The target is a DUF402 domain-containing protein.

Target sequence: MGEGRTHLGPLELTDGRWGVGDATRPDTHWVEFRPDGLHQHEPDSEGRLIPWSRIMTGIWITWGKHSWNTSARGVYTLRGSVASRNGGWMHMTLRHPYEDHLLRFDQHARPYRALDALRLEYLLRQLIDEGKPHLLGDPEWVGHAVAHLAGGRERWTTYRALRRAAAEALAAADT

Starting minibinder sequence: SKREKKIIEKILDLVEKNGYNPRSPFMKDMIVSILKEEGLEYLLKEIKKLLKERGYDEIVAAIDLFE

A model of the two together, with the target as the first chain:
Amino acid sequence: MGEGRTHLGPLELTDGRWGVGDATRPDTHWVEFRPDGLHQHEPDSEGRLIPWSRIMTGIWITWGKHSWNTSARGVYTLRGSVASRNGGWMHMTLRHPYEDHLLRFDQHARPYRALDALRLEYLLRQLIDEGKPHLLGDPEWVGHAVAHLAGGRERWTTYRALRRAAAEALAAADT
Amino acid sequence: SKREKKIIEKILDLVEKNGYNPRSPFMKDMIVSILKEEGLEYLLKEIKKLLKERGYDEIVAAIDLFE
Repeated sequence: MGEGRTHLGPLELTDGRWGVGDATRPDTHWVEFRPDGLHQHEPDSEGRLIPWSRIMTGIWITWGKHSWNTSARGVYTLRGSVASRNGGWMHMTLRHPYEDHLLRFDQHARPYRALDALRLEYLLRQLIDEGKPHLLGDPEWVGHAVAHLAGGRERWTTYRALRRAAAEALAAADT
Repeated sequence: SKREKKIIEKILDLVEKNGYNPRSPFMKDMIVSILKEEGLEYLLKEIKKLLKERGYDEIVAAIDLFE
């Protein structure tokens, strides 16, 4: 069952479409999860579709105006929110051909909890590591995964706990 | 072999284009994944040597931390 407006950090359901970044305005950068891949939306462009089968490694999320800032430290406030207001970048490596790739997204007006941003990043990385990025193109699956991860009461996160939570979400979808 | 050299050269080219300091952890994952995709994981030591010779010590360190 869907739960109203559902989001996990910068990932949000907007008009029946899941995506990373603020999809509520037509003049922003955001990345739509489509059945056939990731679709980059950007101002004055039809964008680019990256098929799920091409995504080899990633996805990592960095914050700020510049894509070359890969440090997560210093981008979080003392209250545990993402401090940057300059959007972010999704980093990945594609196959056949092999290439390094970056997708830009603009932030929502709402703040993002650092833990939710980390949970999103580890979900994405786990799916790609397991060869299942196509599940991101299934809105029902994404909704269940988001509900599972966003509902967690974990006040402290280890990489192992985040990977386990992502694996549990994946297993729950395989009924 | 010629295929091995081609893959090594592709890896080094991708690192040179995108492997400056802020991206070193991403470059490690790319390298390992390309080698797994090609069934050439045994070349990792050779690639670490080449990366070190070219001054990519932080990428080599990232590889060592996950081995």

All structures and effects on binding described here come from computational prediction, not from laboratory measurement.

## Mutant 1: position 23

We begin with proline in place of Arg23, a binder loop residue that hydrogen-bonds to the target's His91 and forms a salt bridge with its Asp100. Grafting this onto the starting design is predicted to loosen its grip greatly, so arginine stays. No reliable bound arrangement emerges. Proline cannot make either side-chain bond, and this loop may be unable to compensate.

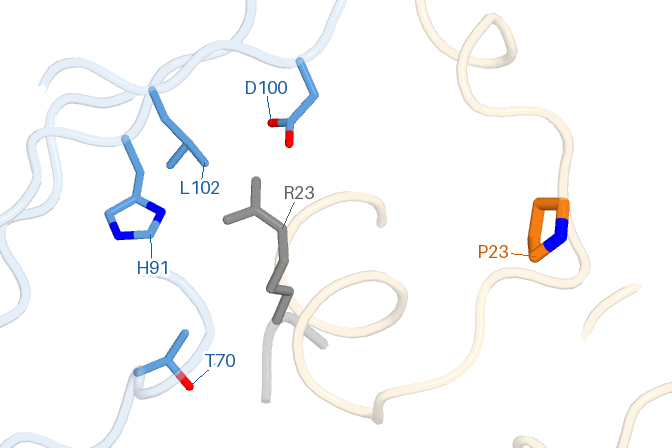
Proline (orange) in place of Arg23 (gray), overlaid on the starting pose, with target Thr70, His91, Asp100 and Leu102 (blue). The close-ups each come from a single predicted structure, whose polar contacts are dashed; some don't hold up in repeat predictions, and the text doesn't count them.

## Mutant 2: positions 24 and 26

Helix 2 receives alanine in place of Ser24, which has no stable target contact, and tyrosine in place of Phe26, which lies against target Trp60, Thr62, Thr70 and His91. Here the pair raises predicted binding, and the mutant becomes the current lead. Tyr26 still meets Trp60 and His91, while Ala24 stays off the target. These contacts do not explain the gain, and neither substitution can be credited alone.

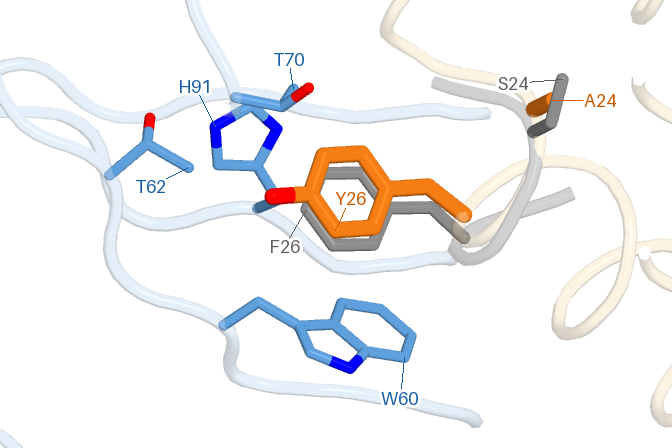
Alanine in place of Ser24 and tyrosine in place of Phe26, with target Trp60, Thr62, Thr70 and His91.

## Mutant 3: positions 14 and 34

Next come isoleucine in place of Leu14 in helix 1 and tyrosine in place of Ile34 in helix 2. Both old residues touch target Tyr98, and Ile34 also meets target Met56. This mutant is expected to lose much of its affinity. Its placement is uncertain, but branching near the backbone at 14 or a bulky ring at 34 could spoil the fit around Tyr98.

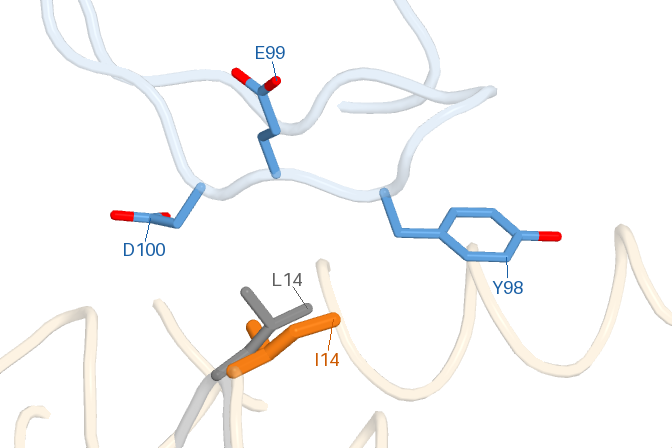
Isoleucine in place of Leu14, overlaid on the lead's pose, with target Tyr98, Glu99 and Asp100.

## Mutant 4: position 30

Consider leucine in place of Met30, a helix 2 residue resting on target Thr93. It is worth a look, because this conservative change impairs predicted binding. Leu30 still touches Thr93, so the contacts offer no explanation. Flexible methionine may simply fit this strand better than branched leucine.

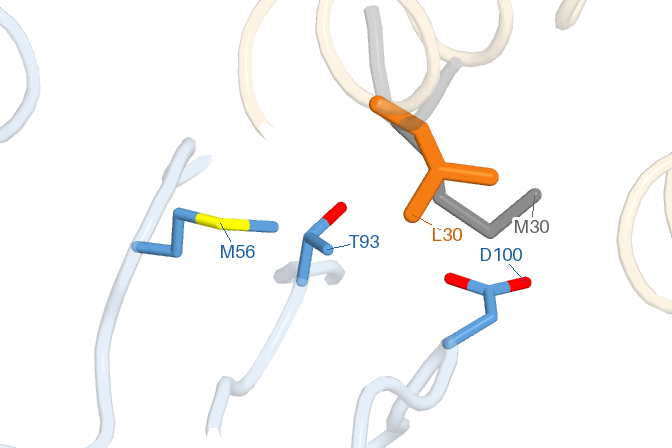
Leucine in place of Met30, with target Met56, Thr93 and Asp100.

## Mutant 5: positions 26 and 33

Helix 2 now takes glutamate in place of Tyr26, which contacts target Trp60 and His91, and phenylalanine in place of Ser33, which contacts target Met56. Grafting both onto the current lead sharply loosens its modelled grip. No dependable complex results. Trading an aromatic ring for a charge is a plausible cause, as is crowding at 33.

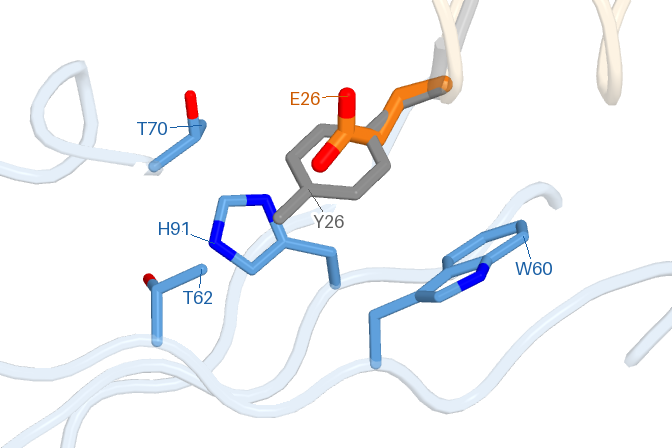
Glutamate in place of Tyr26, overlaid on the lead's pose, with target Trp60, Thr62, Thr70 and His91.

## Mutant 6: positions 20 and 34

This mutant has tryptophan in place of Tyr20, a loop residue against target Trp68, and aspartate in place of Ile34, which touches target Met56 and Tyr98. Here the substitutions lower predicted binding severely, leaving the binder's position unresolved. A carboxylate is probably costly beside those largely nonpolar side chains, though the larger ring at 20 may contribute.

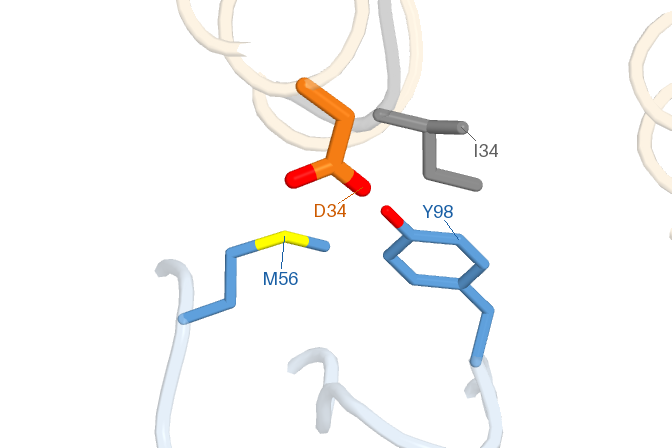
Aspartate in place of Ile34, overlaid on the lead's pose, with target Met56 and Tyr98.

## Mutant 7: position 27

Now take glutamine in place of Met27, a helix 2 residue that only grazes target Asp100. The mutant is predicted to keep roughly the affinity of the current lead, and is not carried forward. Gln27 has no lasting contact. Binder Arg23 loses its bonds to target His91 and Asp100, and binder Asp29 leaves target Trp60. Meanwhile, binder Asn18 hydrogen-bonds to Asp100, and binder Tyr20 settles against target Asp100 and Leu102. The gains and losses may cancel.

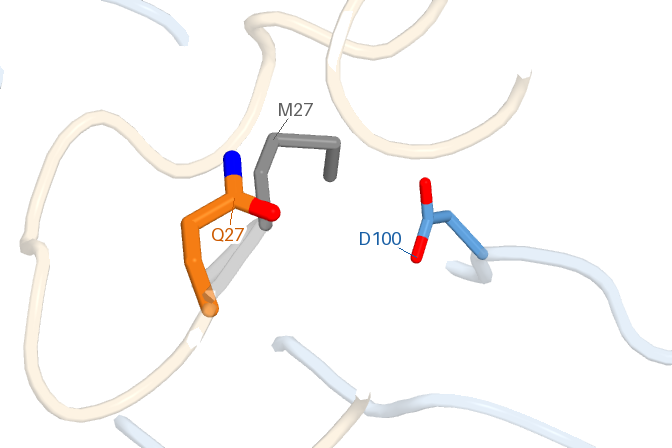
Glutamine in place of Met27, with target Asp100.

## Mutant 8: position 37

The substitution is leucine in place of Glu37 in helix 2. The glutamate lies against target Arg95 and Tyr98, forms a salt bridge with Arg95 and hydrogen-bonds to target His96. The change deserves a look, because it impairs computed binding. Leu37 touches target Met56 and Arg95 but makes neither polar bond, which likely matters. Elsewhere, binder Arg23 trades its polar bonds for contact with target Trp60, which binder Asp29 leaves.

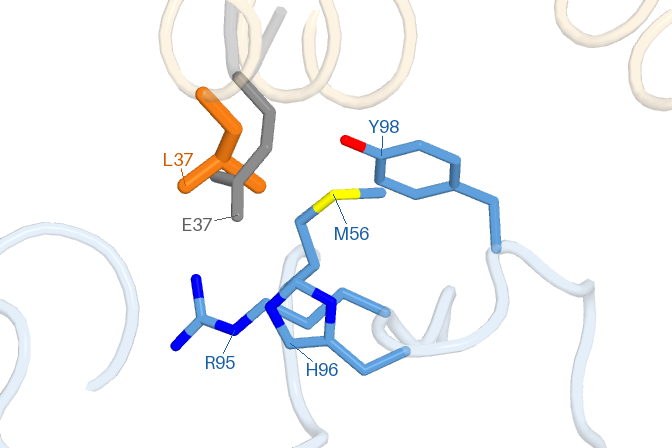
Leucine in place of Glu37, with target Met56, Arg95, His96 and Tyr98.

## Mutant 9: positions 23 and 26

We turn to glutamate in place of Arg23, the loop's partner for target His91 and Asp100, with phenylalanine in place of Tyr26, which meets target Trp60 and His91. Grafting these onto the current lead greatly loosens its predicted grip, and no trustworthy binding geometry remains. Since the starting design accommodates phenylalanine, the likelier cause is a negative charge brought near Asp100.

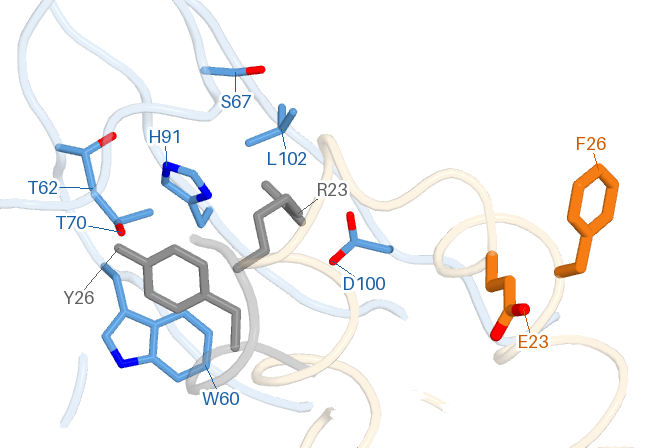
Glutamate in place of Arg23 and phenylalanine in place of Tyr26, overlaid on the lead's pose, with target residues including Trp60, His91 and Asp100.

## Mutant 10: positions 22 and 37

The loop takes leucine in place of Pro22, which rests on target Thr70. Helix 2 takes tryptophan in place of Glu37, the partner of target Arg95, His96 and Tyr98. Here the pair lowers modelled binding by a wide margin. Leu22 only brushes target Trp68, Trp37 lies against target Met56 and Arg95, and binder Arg23 loses its hydrogen bond to target His91. Losing the glutamate's polar bonds probably hurts again, although the loop change may share the blame.

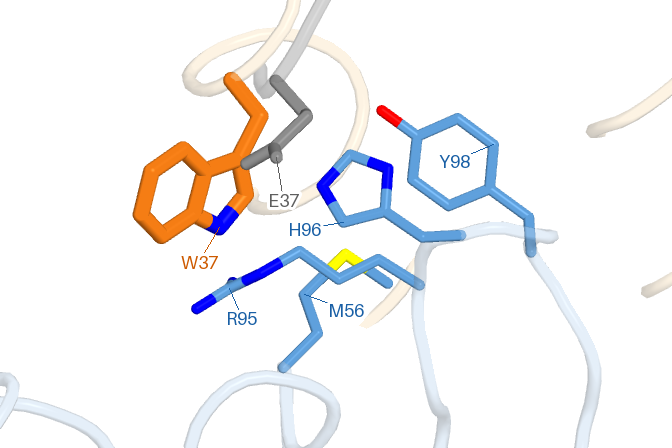
Tryptophan in place of Glu37, with target Met56, Arg95, His96 and Tyr98.

## Mutant 11: positions 22 and 33

This mutant carries lysine in place of Pro22, which touches target Thr70, and asparagine in place of Ser33, which touches target Met56. It is predicted to gain affinity and becomes the current lead.

Lys22 merely skims Thr70. Asn33 keeps the Met56 contact and hydrogen-bonds to that residue's backbone and to target Thr57. Binder Tyr26 now rests on target Met92 and hydrogen-bonds to the target backbone at Met92 and Thr93. These bonds seem to outweigh the loss of binder Arg23's salt bridge and binder Asp29's contact with target Trp60, though the share of each substitution is unknown.

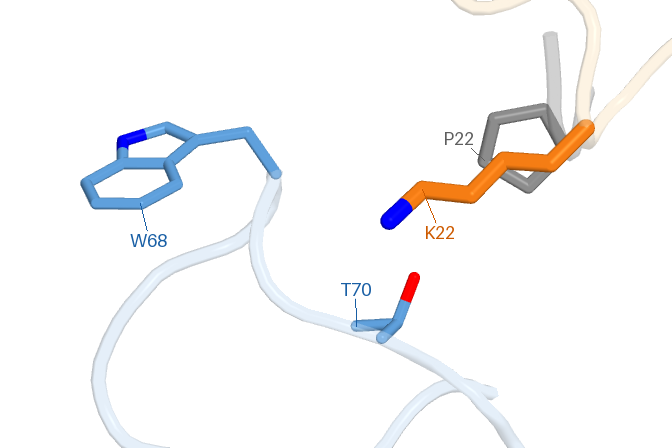
Lysine in place of Pro22, with the earlier binder overlaid on the new pose beside target Trp68 and Thr70.

## Mutant 12: positions 15 and 25

Next are alanine in place of Val15, a helix 1 residue without regular target contact, and serine in place of Pro25, which sits against target Trp60 early in helix 2. The pair is worth a look, because it badly impairs predicted binding. The new contacts cannot be read reliably. Serine may give up useful rigidity and nonpolar surface, while alanine may weaken the binder's own packing.

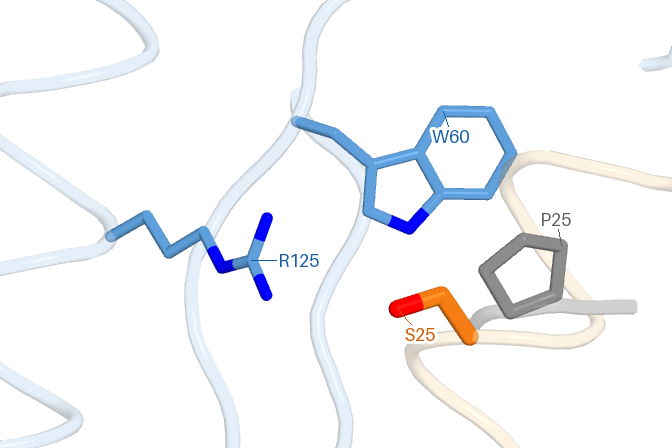
Serine in place of Pro25, with target Trp60 and Arg125.

## Mutant 13: positions 29 and 34

Helix 2 receives glutamate in place of Asp29, which lightly touches target Thr57, and leucine in place of Ile34, which meets target Met56 and Tyr98. Grafting them onto the current lead loosens its computed grip. Yet Glu29 gains a salt bridge with target Arg125 and Leu34 keeps both neighbours, so the contacts leave the loss unexplained. Side-chain shape at 34 may count for more than an added charge pair.

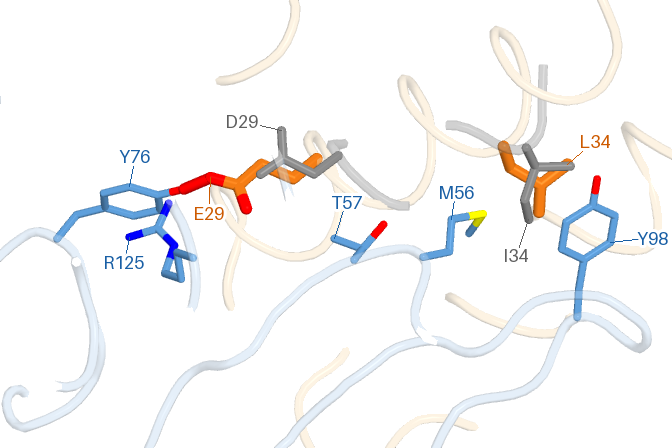
Glutamate in place of Asp29 and leucine in place of Ile34, with target residues including Met56, Thr57, Tyr98 and Arg125.

## Mutant 14: positions 10 and 26

Now consider asparagine in place of both Lys10 and Tyr26. Lys10, in helix 1, lies along target Tyr98 and hydrogen-bonds to its backbone. Tyr26 touches target Thr57, Trp60 and Met92, with hydrogen bonds to target Met92, Thr93 and Asp100. Here the substitutions lower predicted binding steeply. Asn10 hardly reaches Tyr98, Asn26 retains only Trp60, and binder Asn33 rests on Thr57 without its hydrogen bonds. Asparagine is probably too short for either role.

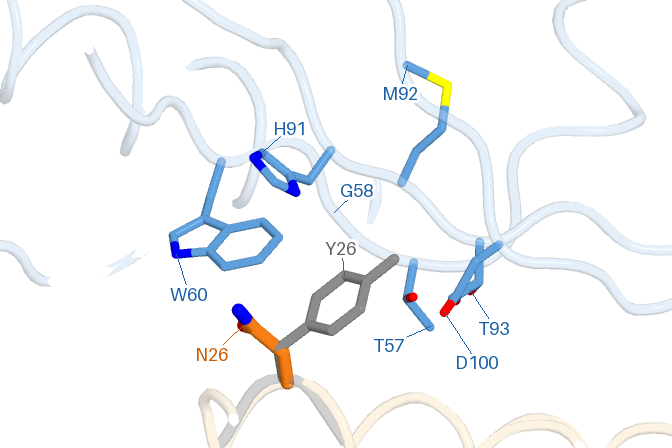
Asparagine in place of Tyr26, with target residues including Trp60, Met92, Thr93 and Asp100.

## Mutant 15: position 34

The single substitution is lysine in place of Ile34, the neighbour of target Met56 and Tyr98. The mutant is expected to lose a great deal of affinity, and it adopts no convincing position on the target. This isolates position 34 and suggests that the nonpolar patch it faces tolerates charge poorly.

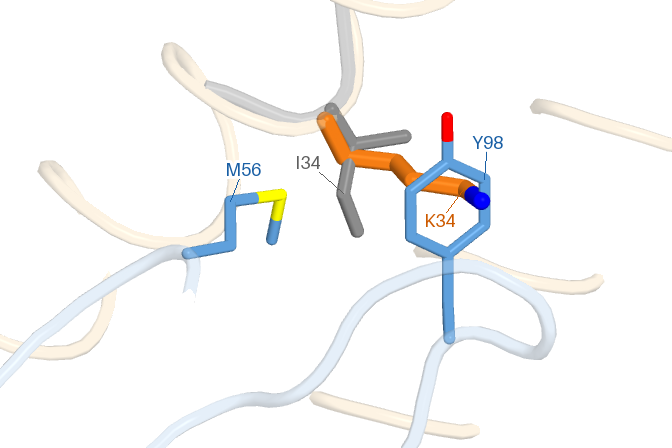
Lysine in place of Ile34, overlaid on the lead's pose, with target Met56 and Tyr98.

## Mutant 16: position 23

We return to proline in place of Arg23, a loop residue that has no persistent target contact in the current lead. It is worth a look, because it improves predicted binding and is kept. Pro23 lies against target Trp60 and Thr70, while binder Lys22 hydrogen-bonds to target His91 and forms a salt bridge with target Asp100. Lysine apparently takes over arginine's original job, freeing position 23 for nonpolar contact. Mutant 1 lacks that lysine, which may explain its opposite outcome.

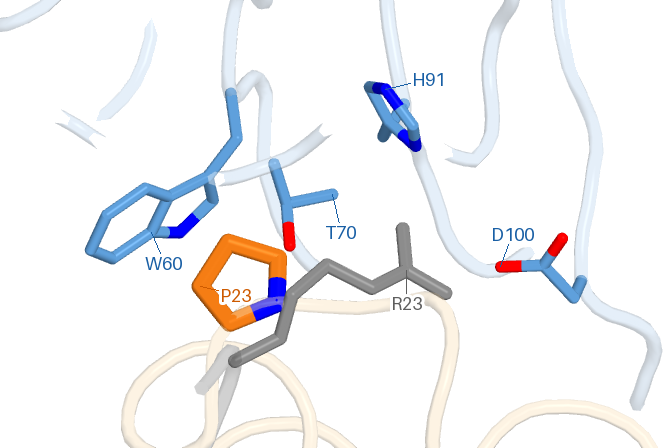
Proline in place of Arg23, with target Trp60, Thr70, His91 and Asp100.

## The final design

Mutant 16 is the best overall, with far better predicted binding than the start. It carries the new residues Lys22, Pro23, Ala24, Tyr26 and Asn33.

Final sequence: SKREKKIIEKILDLVEKNGYNKPAPYMKDMIVNILKEEGLEYLLKEIKKLLKERGYDEIVAAIDLFE

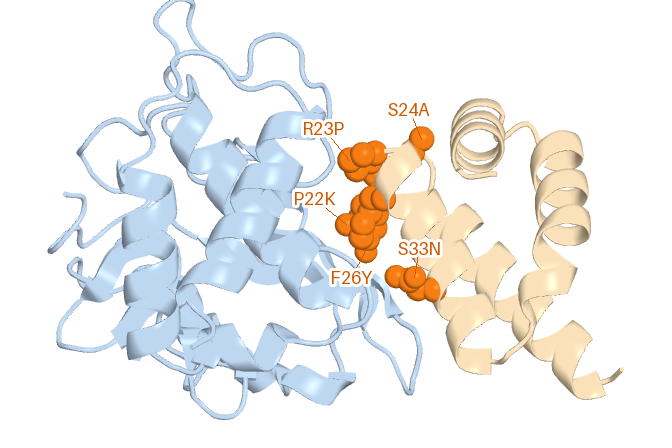
The whole final complex, with the target pale blue, the binder pale orange and the substituted side chains as orange spheres.

## What this target wants

The predictions favor an interface carried by the binder's helix 2. Position 26 suits tyrosine, whose ring meets target Trp60 and whose hydroxyl can bond around target Met92, Thr93 and Asp100. Methionine is preferred to leucine at 30, against target Thr93. The best design has a small hydrogen-bonding amide at 33 for target Met56 and Thr57, nonpolar isoleucine at 34 for target Met56 and Tyr98, and a carboxylate at 37 for target Arg95 and His96. Binder Lys10 and Glu38 also hold Tyr98.

In and beside the loop, the predictions favor a positive side chain that reaches target His91 and Asp100, supplied by Lys22, with prolines at 23 and 25 against Trp60. They disfavor charge at 34, hydrophobic residues at 37 and, judging from paired substitutions, nonaromatic residues at 26. They also caution against removing Arg23 while no neighbour can replace its bonds.